The starting design is a nanobody (VHH) that rests its three CDR loops against a largely helical surface of its target, a Verrucomicrobiota protein containing a DNA mimic protein DMP19 C-terminal domain. All structures and binding effects here are evaluated in silico, and none is measured.

Target sequence: MNVDLAAQRAMDHLAKVGFDHLSESERILAAVWQFAAGVSNNGFAGYYTSRWADLAFYVPAALQQIGAAGLAEIDRQANALFGPDGPSPECKVRASQLQQLGGAVQRKLAALDDRYFDIKEDVDELLGTWFRRLSAAGSR

Starting nanobody: QVQLVESGGGLVRTGGSLRLSCAASGSILRKRPVKWYRQAPGLQREWIATIQTFSPPEYASSVEGRFTGSRENEETVYLYLNNLEPEDTAVYYCEVYDYRRRVSYWGQGTQVTVSS

The two are predicted to dock like this:
Amino acid sequence: MNVDLAAQRAMDHLAKVGFDHLSESERILAAVWQFAAGVSNNGFAGYYTSRWADLAFYVPAALQQIGAAGLAEIDRQANALFGPDGPSPECKVRASQLQQLGGAVQRKLAALDDRYFDIKEDVDELLGTWFRRLSAAGSR
Amino acid sequence: QVQLVESGGGLVRTGGSLRLSCAASGSILRKRPVKWYRQAPGLQREWIATIQTFSPPEYASSVEGRFTGSRENEETVYLYLNNLEPEDTAVYYCEVYDYRRRVSYWGQGTQVTVSS
């Protein structure tokens, strides 16, 4: 099973059972896949205002697990802009959080977009390599 | 060099169906929303559908329930046009937005003609 199909199945399962009932590998697949799609296509601000960021609180840990330490640091800094509680897992609440933070935070998110696009880490390759090693080892 | 190609247009009778394709070389469609537009003669281009990666597609009210979008793979997206009416006659375009470069890429369009 390729990593994109595994991510799709993880996201389908997330919708059925919620984050707390996912396996660790499912959490990593869903969080990383949605993060990469959301930020690459919409920037951090667009990512946080969409359902793609429902797992934003978990993404730094997931990125670290696949060896994307630079991306994990960038995302940790983006999450920190929401304050000590971080971005809400509820899309409407998170969109309201971002709106209340104002223009200074929007400019900081734009700067983090630049760092995201300039970083040399290839999140798709790292997720694929991590998934192949996980599948070959038979552990979950 | 990003190139999008629409295909699958043609002449059909009222009530007929067509499948449009939006294809790109490389991976430009991977994880990216694909938007469909149409432009009837003498009118402005109108948005009709957004085909997302893992979210439900979005549709304009004029086509909801009749048009269905799906993603075939990293290089191809489909738009299924069902129960076509003469007012659906238009050139249909697909578009992707490159956020990093702040530009939209368009295909050349594919003609759909619905006869009574």
């Amino acid at each position: 099973m390729n990593v994109d199909l595994a991510a799709q199945r993880a996201m389908d399962h997330l919708a059925k059972v919620g984050f707390d009932h996912l396996s660790e590998s499912e959490r990593i697949l869903a969080a990383v896949w949605q993060f990469a799609a959301g930020v690459s296509n919409n920037g951090f601000a667009g990512y946080y205002t969409s359902r793609w960021a429902d797992l934003a609180f978990y993404v730094p840990a997931a990125l670290q697990q696949i060896g994307a330490a630079g991306l994990a640091e960038i995302d940790r800094q983006a999450n920190a802009l929401f304050g000590p509680d971080g971005p809400s897992p509820e899309c409407k609440v998170r969109a309201s959080q971002l709106q209340q933070l104002g223009g200074a935070v929007q400019r900081k998110l734009a700067a983090l977009d630049d760092r995201y696009f300039d970083i040399k880490e290839d999140v798709d390759e790292l997720l694929g390599t991590w998934f192949r090693r996980l599948s070959a080892a038979g552990s979950r | 060099q990003v190139q999008l190609v629409e295909s699958g247009g043609g002449l059909v009778r009222t009530g007929g169906s067509l499948r449009l394709s939006c294809a790109a070389s490389g991976s430009i469609l991977r994880k990216r929303p694909v938007k469909w537009y149409r432009q009837a003669p003498g009118l402005q281009r109108e948005w009709i559908a957004t085909i997302q990666t893992f979210s439900p597609p979005e549709y304009a009210s004029s086509v909801e329930g009749r048009f269905t979008g799906s993603r075939e793979n990293e290089e191809t997206v489909y738009l299924y046009l069902n129960n076509l009416e003469p007012e659906d006659t238009a050139v249909y375009y697909c578009e992707v937005y490159d956020y990093r470069r702040r530009v939209s890429y368009w295909g050349q369009g594919t003609q759909v003609t619905v006869s009574s």

Residues are numbered sequentially along each chain, without an antibody numbering scheme. In the binder's CDR1, R30 forms salt bridges with target D4 and D124. Binder K31 also pairs with D124, lies against target W33 and A37, and makes a backbone hydrogen bond to target N41, which binder P33 touches too.

In CDR2, T53 meets target W33, F54 covers target Q8, M11 and W33, and S55 hydrogen-bonds to target R51. In CDR3, Y99 lies across target N41, N42, G43 and F117 and hydrogen-bonds to target D113, while R100 leans on F117 and hydrogen-bonds to its backbone. The binder's framework residue E74 sits near the like charge of target D4. This design is the current lead until another surpasses it.

We begin with K31Q, which greatly weakens predicted affinity. Glutamine can hydrogen-bond but has no charge, so it cannot replace the lysine's salt bridge to target D124. That loss is a plausible cause, though the design has no reliable pose in which to check it.

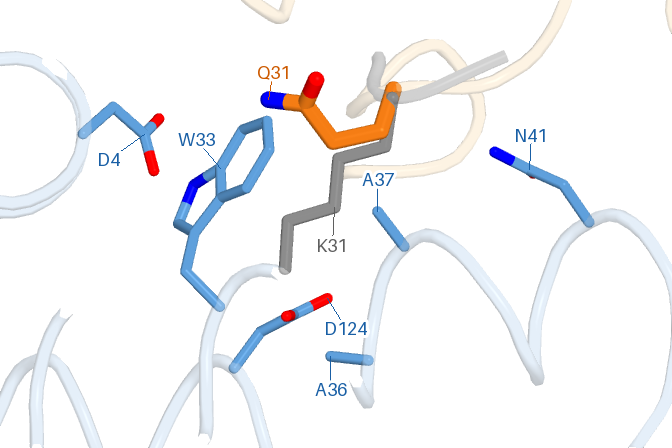
K31Q near target W33, N41 and D124, with the old side chain gray, the new one orange and target residues blue. Here and below, any dashes link polar atoms that lie close in one sampled model; the description keeps to bonds found in a majority of the models.

The consequence of R30L, P33G and Y99F together is weakened binding in the model. Leucine cannot pair with target D4 and D124, glycine loosens CDR1 beside target N41, and phenylalanine lacks the hydroxyl suited to target D113. The pose is uncertain, and the three effects cannot be separated.

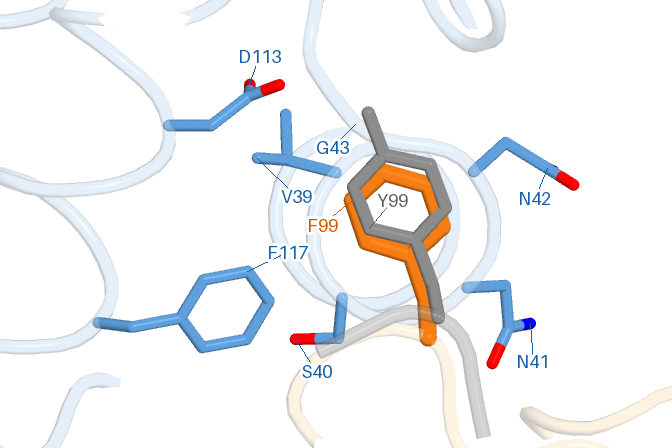
Y99F beside target N41, D113 and F117.

For R32N, Y99H and R100L, the takeaway is that predicted binding deteriorates sharply. Binder R32 only grazes target N41, whereas the other two substitutions alter both CDR3 residues that hold target F117. Disruption there is possible, but no dependable pose shows it.

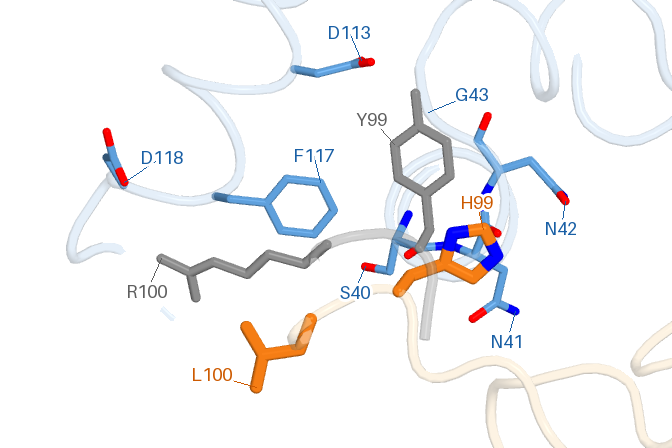
Y99H and R100L, laid onto the earlier pose, near target D113, F117 and D118.

When Y99R alone is introduced into the current lead, computed binding declines steeply. Arginine might seem a good partner for target D113, yet the design finds no settled position. A flexible, charged chain is probably a poor replacement for a flat ring lying over target N41 to G43 and F117.

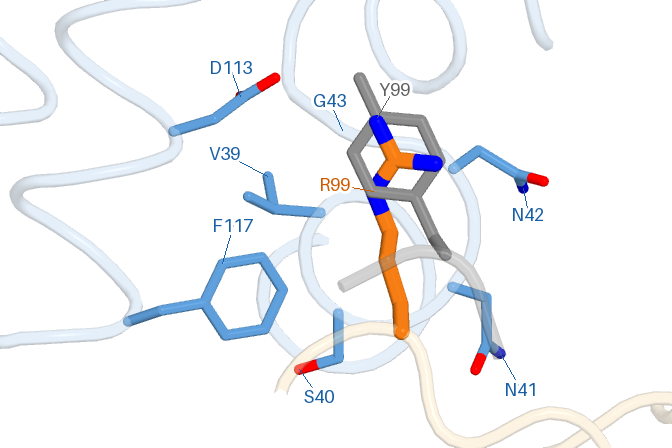
Y99R among target N41, G43, D113 and F117.

With Y99Q, the binder is expected to bind much less readily. Glutamine keeps the ability to hydrogen-bond but gives up the ring, and again no clear pose emerges. Polarity alone appears insufficient beside target D113 and F117.

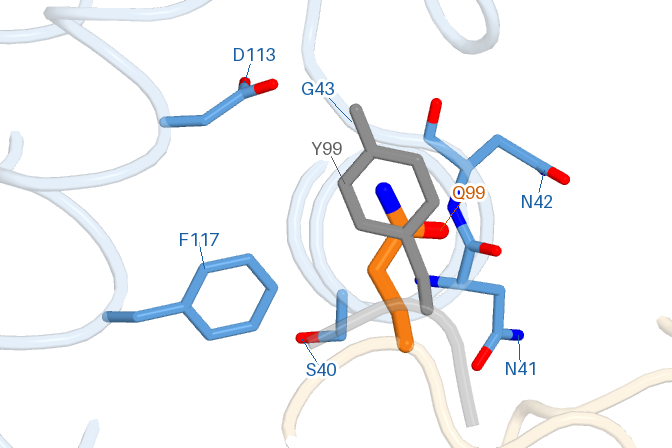
Y99Q, laid onto the earlier pose, near target N42, D113 and F117.

Following R30N, K31M and Y99H, the binder is predicted to bind far less tightly. Both CDR1 charges facing target D4 and D124 disappear, and the tyrosine's ring gives way to a smaller one. Any of these could account for the failure to dock convincingly.

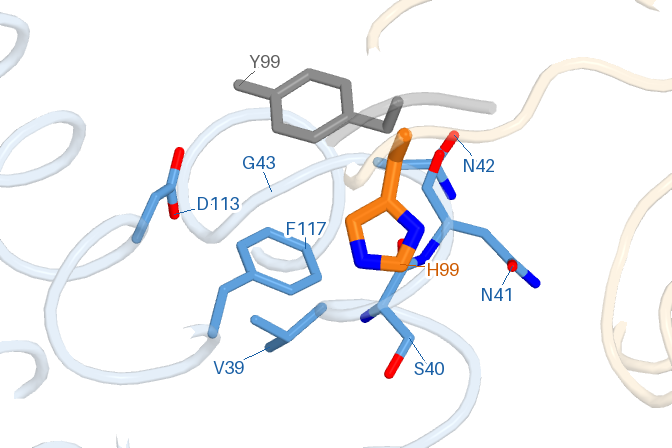
Y99H, laid onto the earlier pose, beside target N41, D113 and F117.

Now consider K31R, which improves predicted affinity. Arginine keeps the salt bridge to target D124, the backbone hydrogen bond to N41 and the packing against W33 and A37, and it adds contact with target A36. Elsewhere, binder F54 gains target W52. The likely lesson is that a longer, broader side chain fills this site better while preserving the charge. This design becomes the current lead.

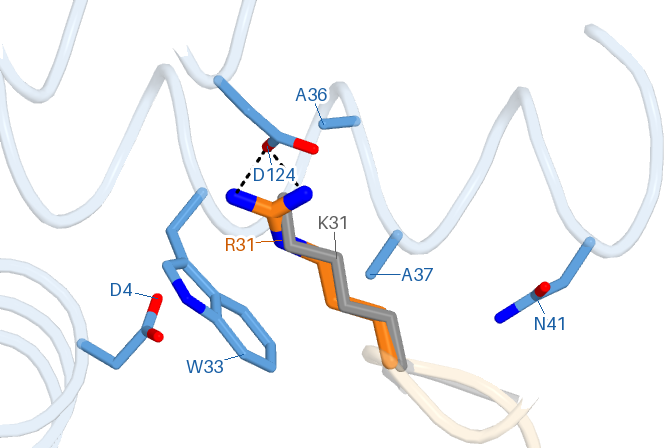
K31R against target W33, A36, A37 and D124.

Combining R31K, P33L and Y99E results in greatly weakened computed binding. Lysine undoes the preceding gain, leucine replaces a proline that now only brushes target N41, and glutamate brings a negative charge toward target D113. Repulsion is a reasonable suspicion, but the pose is unresolved.

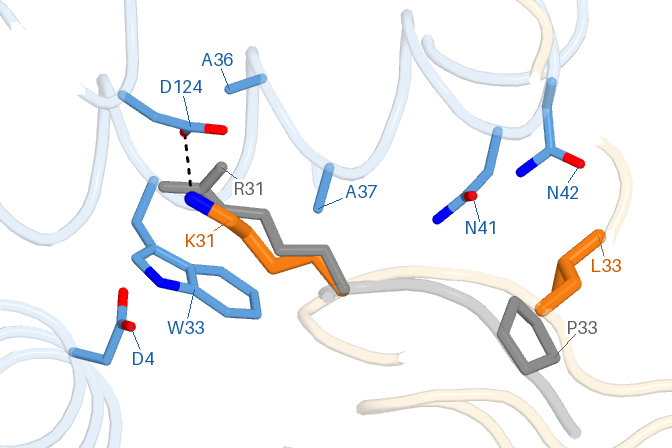
R31K and P33L near target W33, N41 and D124.

With R31H, R32K and Y99K, predicted binding deteriorates severely. Histidine is short and mostly neutral, a poor match for target D124, while lysine at 99 removes the ring from target F117. The swap at 32 conserves charge. Without a credible pose, none can be singled out.

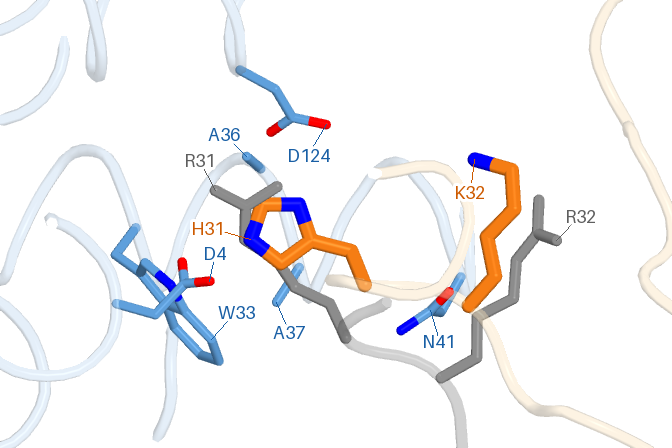
R31H and R32K near target W33, N41 and D124.

When Y99L enters the current lead, modelled binding declines. Leucine offers a nonpolar surface but cannot hydrogen-bond to target D113, and its placement is uncertain. The drop is milder than with arginine or glutamine in the earlier lead, suggesting that hydrophobic bulk supplies part of what tyrosine provides.

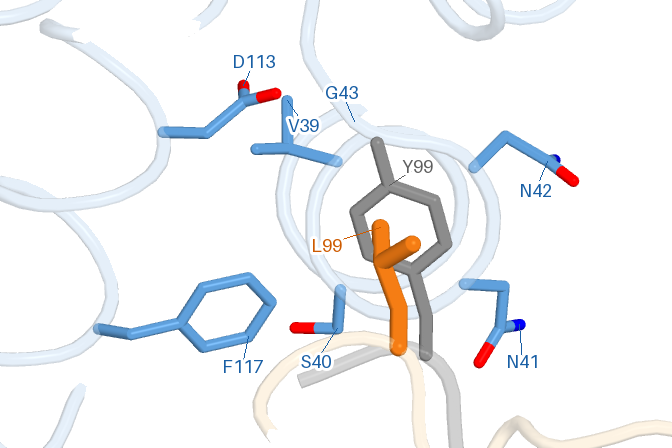
Y99L beside target G43, D113 and F117.

Carrying P33I, S55P and R100N, the binder is expected to bind more readily. I33 turns a glancing touch on target N41 into packing and a backbone hydrogen bond; unlike proline, isoleucine has a backbone NH to offer. P55 rests on target W52, where the serine had no steady contact left, and binder T53 picks up target W33.

N100 stays against target F117 but gives up the arginine's hydrogen bond to that residue and the salt bridge it has with target D118 in the preceding lead. The gains seem to outweigh these losses, though no one substitution can take the credit. All three pass into the current lead.

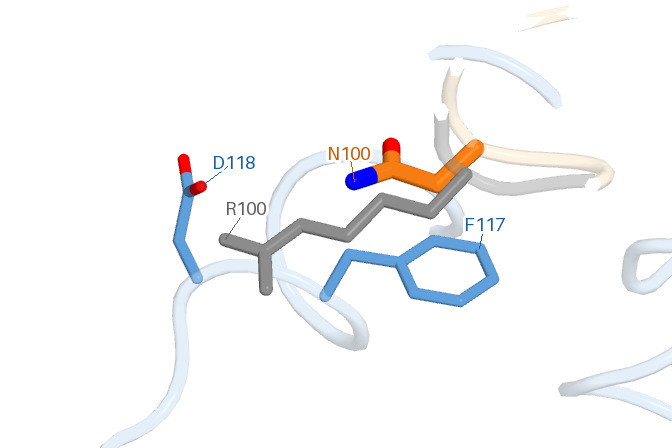
R100N beside target F117 and D118.

Following R32N alone, the binder is predicted to bind far less tightly. Both arginine and asparagine merely graze target N41, and binder R30 even gains contact with target W33. The contacts do not explain this result, which shows that a seemingly peripheral residue can matter.

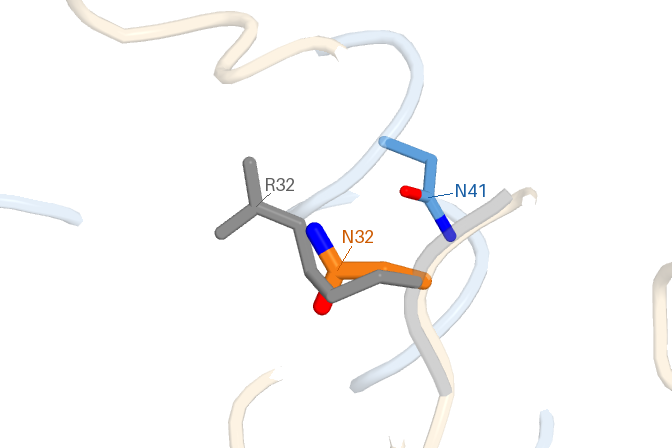
R32N next to target N41.

The combination R31K, F54E and N100L strongly weakens predicted affinity. It shortens the side chain at target A36, replaces a ring lying on target R51 and W52 with an acid, and puts leucine by target F117. No trustworthy pose remains to tell these effects apart.

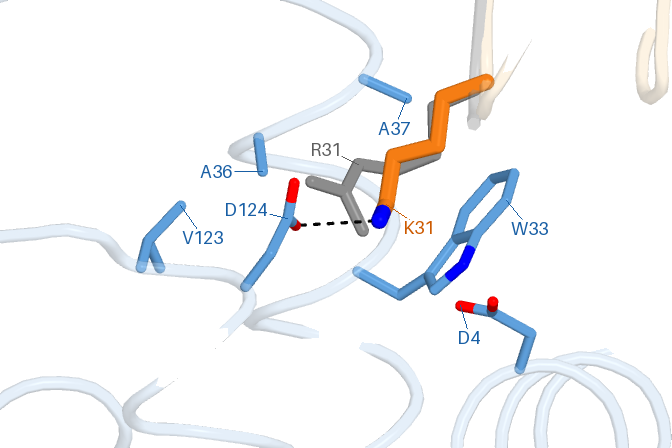
R31K near target W33, A36 and D124.

The consequence of R31T, R32S and F54V is much weaker binding in the model. Every side chain shrinks: threonine cannot form the salt bridge to target D124, and valine offers less surface to target W52. The pose is undefined, and losing R32 may contribute as well.

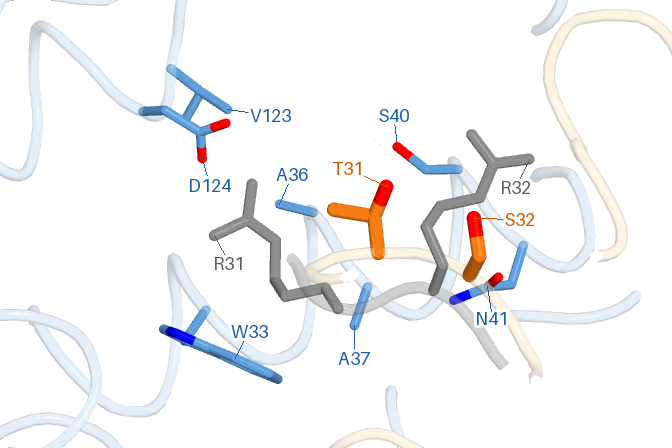
R31T and R32S, laid onto the earlier pose, near target W33, N41 and D124.

The takeaway for R30S is that predicted binding deteriorates. The arginine's salt bridges to target D4 and D124 vanish, and serine makes only faint contact with D4 and W33. This single substitution supports the idea that the two aspartates favor a long, positive partner.

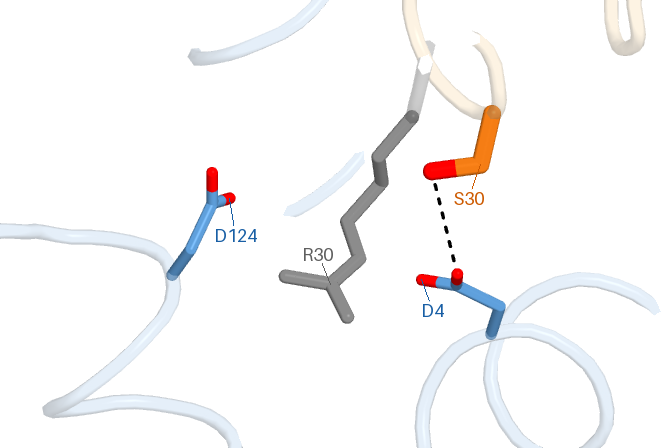
R30S beside target D4 and D124.

When R32H, F54R and P55F are introduced, computed binding falls steeply. Arginine at 54 would bring positive charge near target R51, and phenylalanine at 55 replaces a compact proline against target W52. Repulsion, crowding or the loss of R32 could each contribute, but the model cannot place this design reliably.

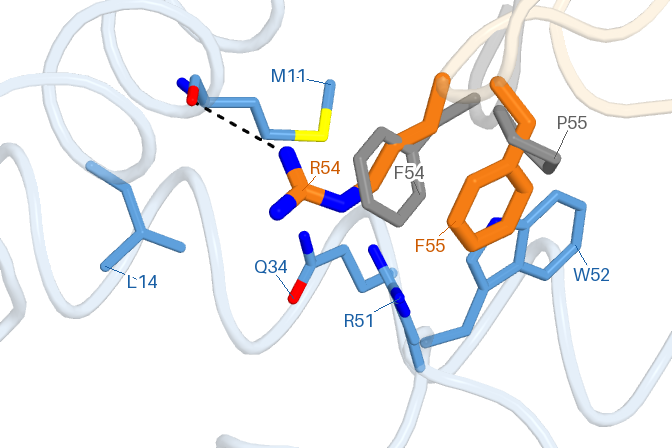
F54R and P55F near target M11, R51 and W52.

With R31Y, R32Y and N100K, the binder is expected to bind less readily. Y31 retains the packing on target W33, A36 and A37 and the backbone hydrogen bond to N41, but touches D124 without a salt bridge. Y32 still skims target N41, and K100 still meets target F117. The lost ion pair is the clearest difference, although the accompanying substitutions may share responsibility.

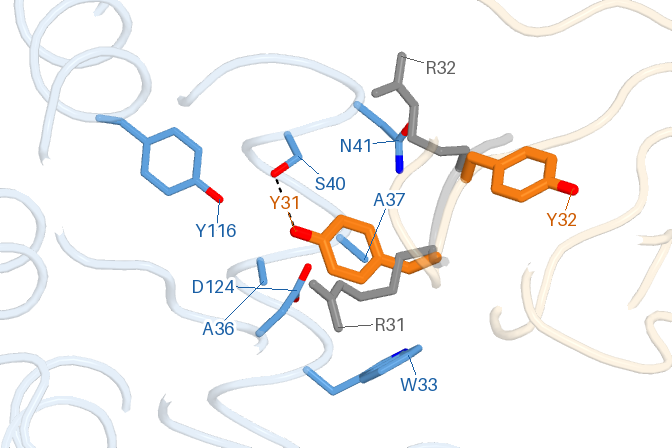
R31Y and R32Y near target W33, N41 and D124.

Following Q52L, F54H and P57A, the binder is predicted to bind more tightly. Where F54 lies on target R51 and W52, H54 hydrogen-bonds to target Q8 and D12 and packs against M11 and D12. Histidine suits this partly polar helix face because it combines a flat ring with hydrogen-bonding nitrogens.

Binder T53 gains a backbone hydrogen bond to target Q8 and contact with A37, while binder P55 leaves target W52. Binder positions 52 and 57 have no steady target contact before or after, but may reshape CDR2, so histidine cannot be credited alone. All three substitutions are kept.

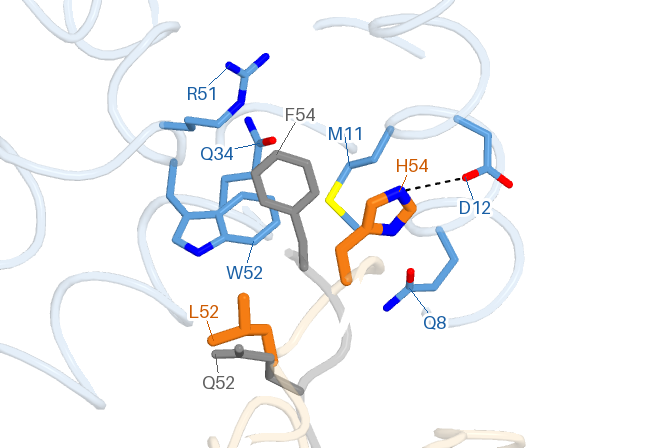
F54H and Q52L with target Q8, M11, D12 and W52.

This design is the best overall, with a confidently modelled interface and far better predicted binding than the start. It carries K31R, P33I, Q52L, F54H, S55P, P57A and R100N. Its unchanged framework residue E74 now lies against target D4 and W33 and hydrogen-bonds to Q8.

Final nanobody: QVQLVESGGGLVRTGGSLRLSCAASGSILRRRIVKWYRQAPGLQREWIATILTHPPAEYASSVEGRFTGSRENEETVYLYLNNLEPEDTAVYYCEVYDYNRRVSYWGQGTQVTVSS

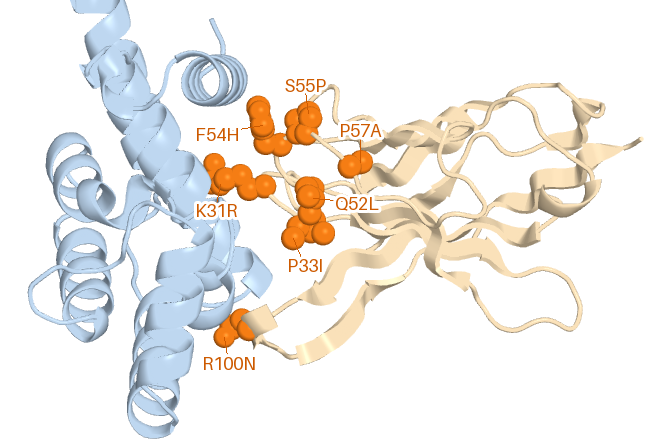
The whole final complex, with the target pale blue, the binder pale orange and side chains that differ from the start as orange spheres.

For this target, the predictions favor long, positive side chains at binder positions 30 and 31, facing target D4 and D124, with arginine at 31 also covering W33, A36 and A37. They favor tyrosine at 99, which both packs on target F117 and hydrogen-bonds to D113, and retention of R32, for reasons the contacts leave open.

With less certainty, because these arrive in groups, they favor isoleucine at 33 against target N41 and a polar ring at 54 beside target Q8, M11 and D12. Position 100 can keep its contact with target F117 without a charge. The changes they disfavor are neutralizing 30 or 31, shortening 32 to asparagine, and exchanging Y99 for a charged, flexible polar or aliphatic side chain.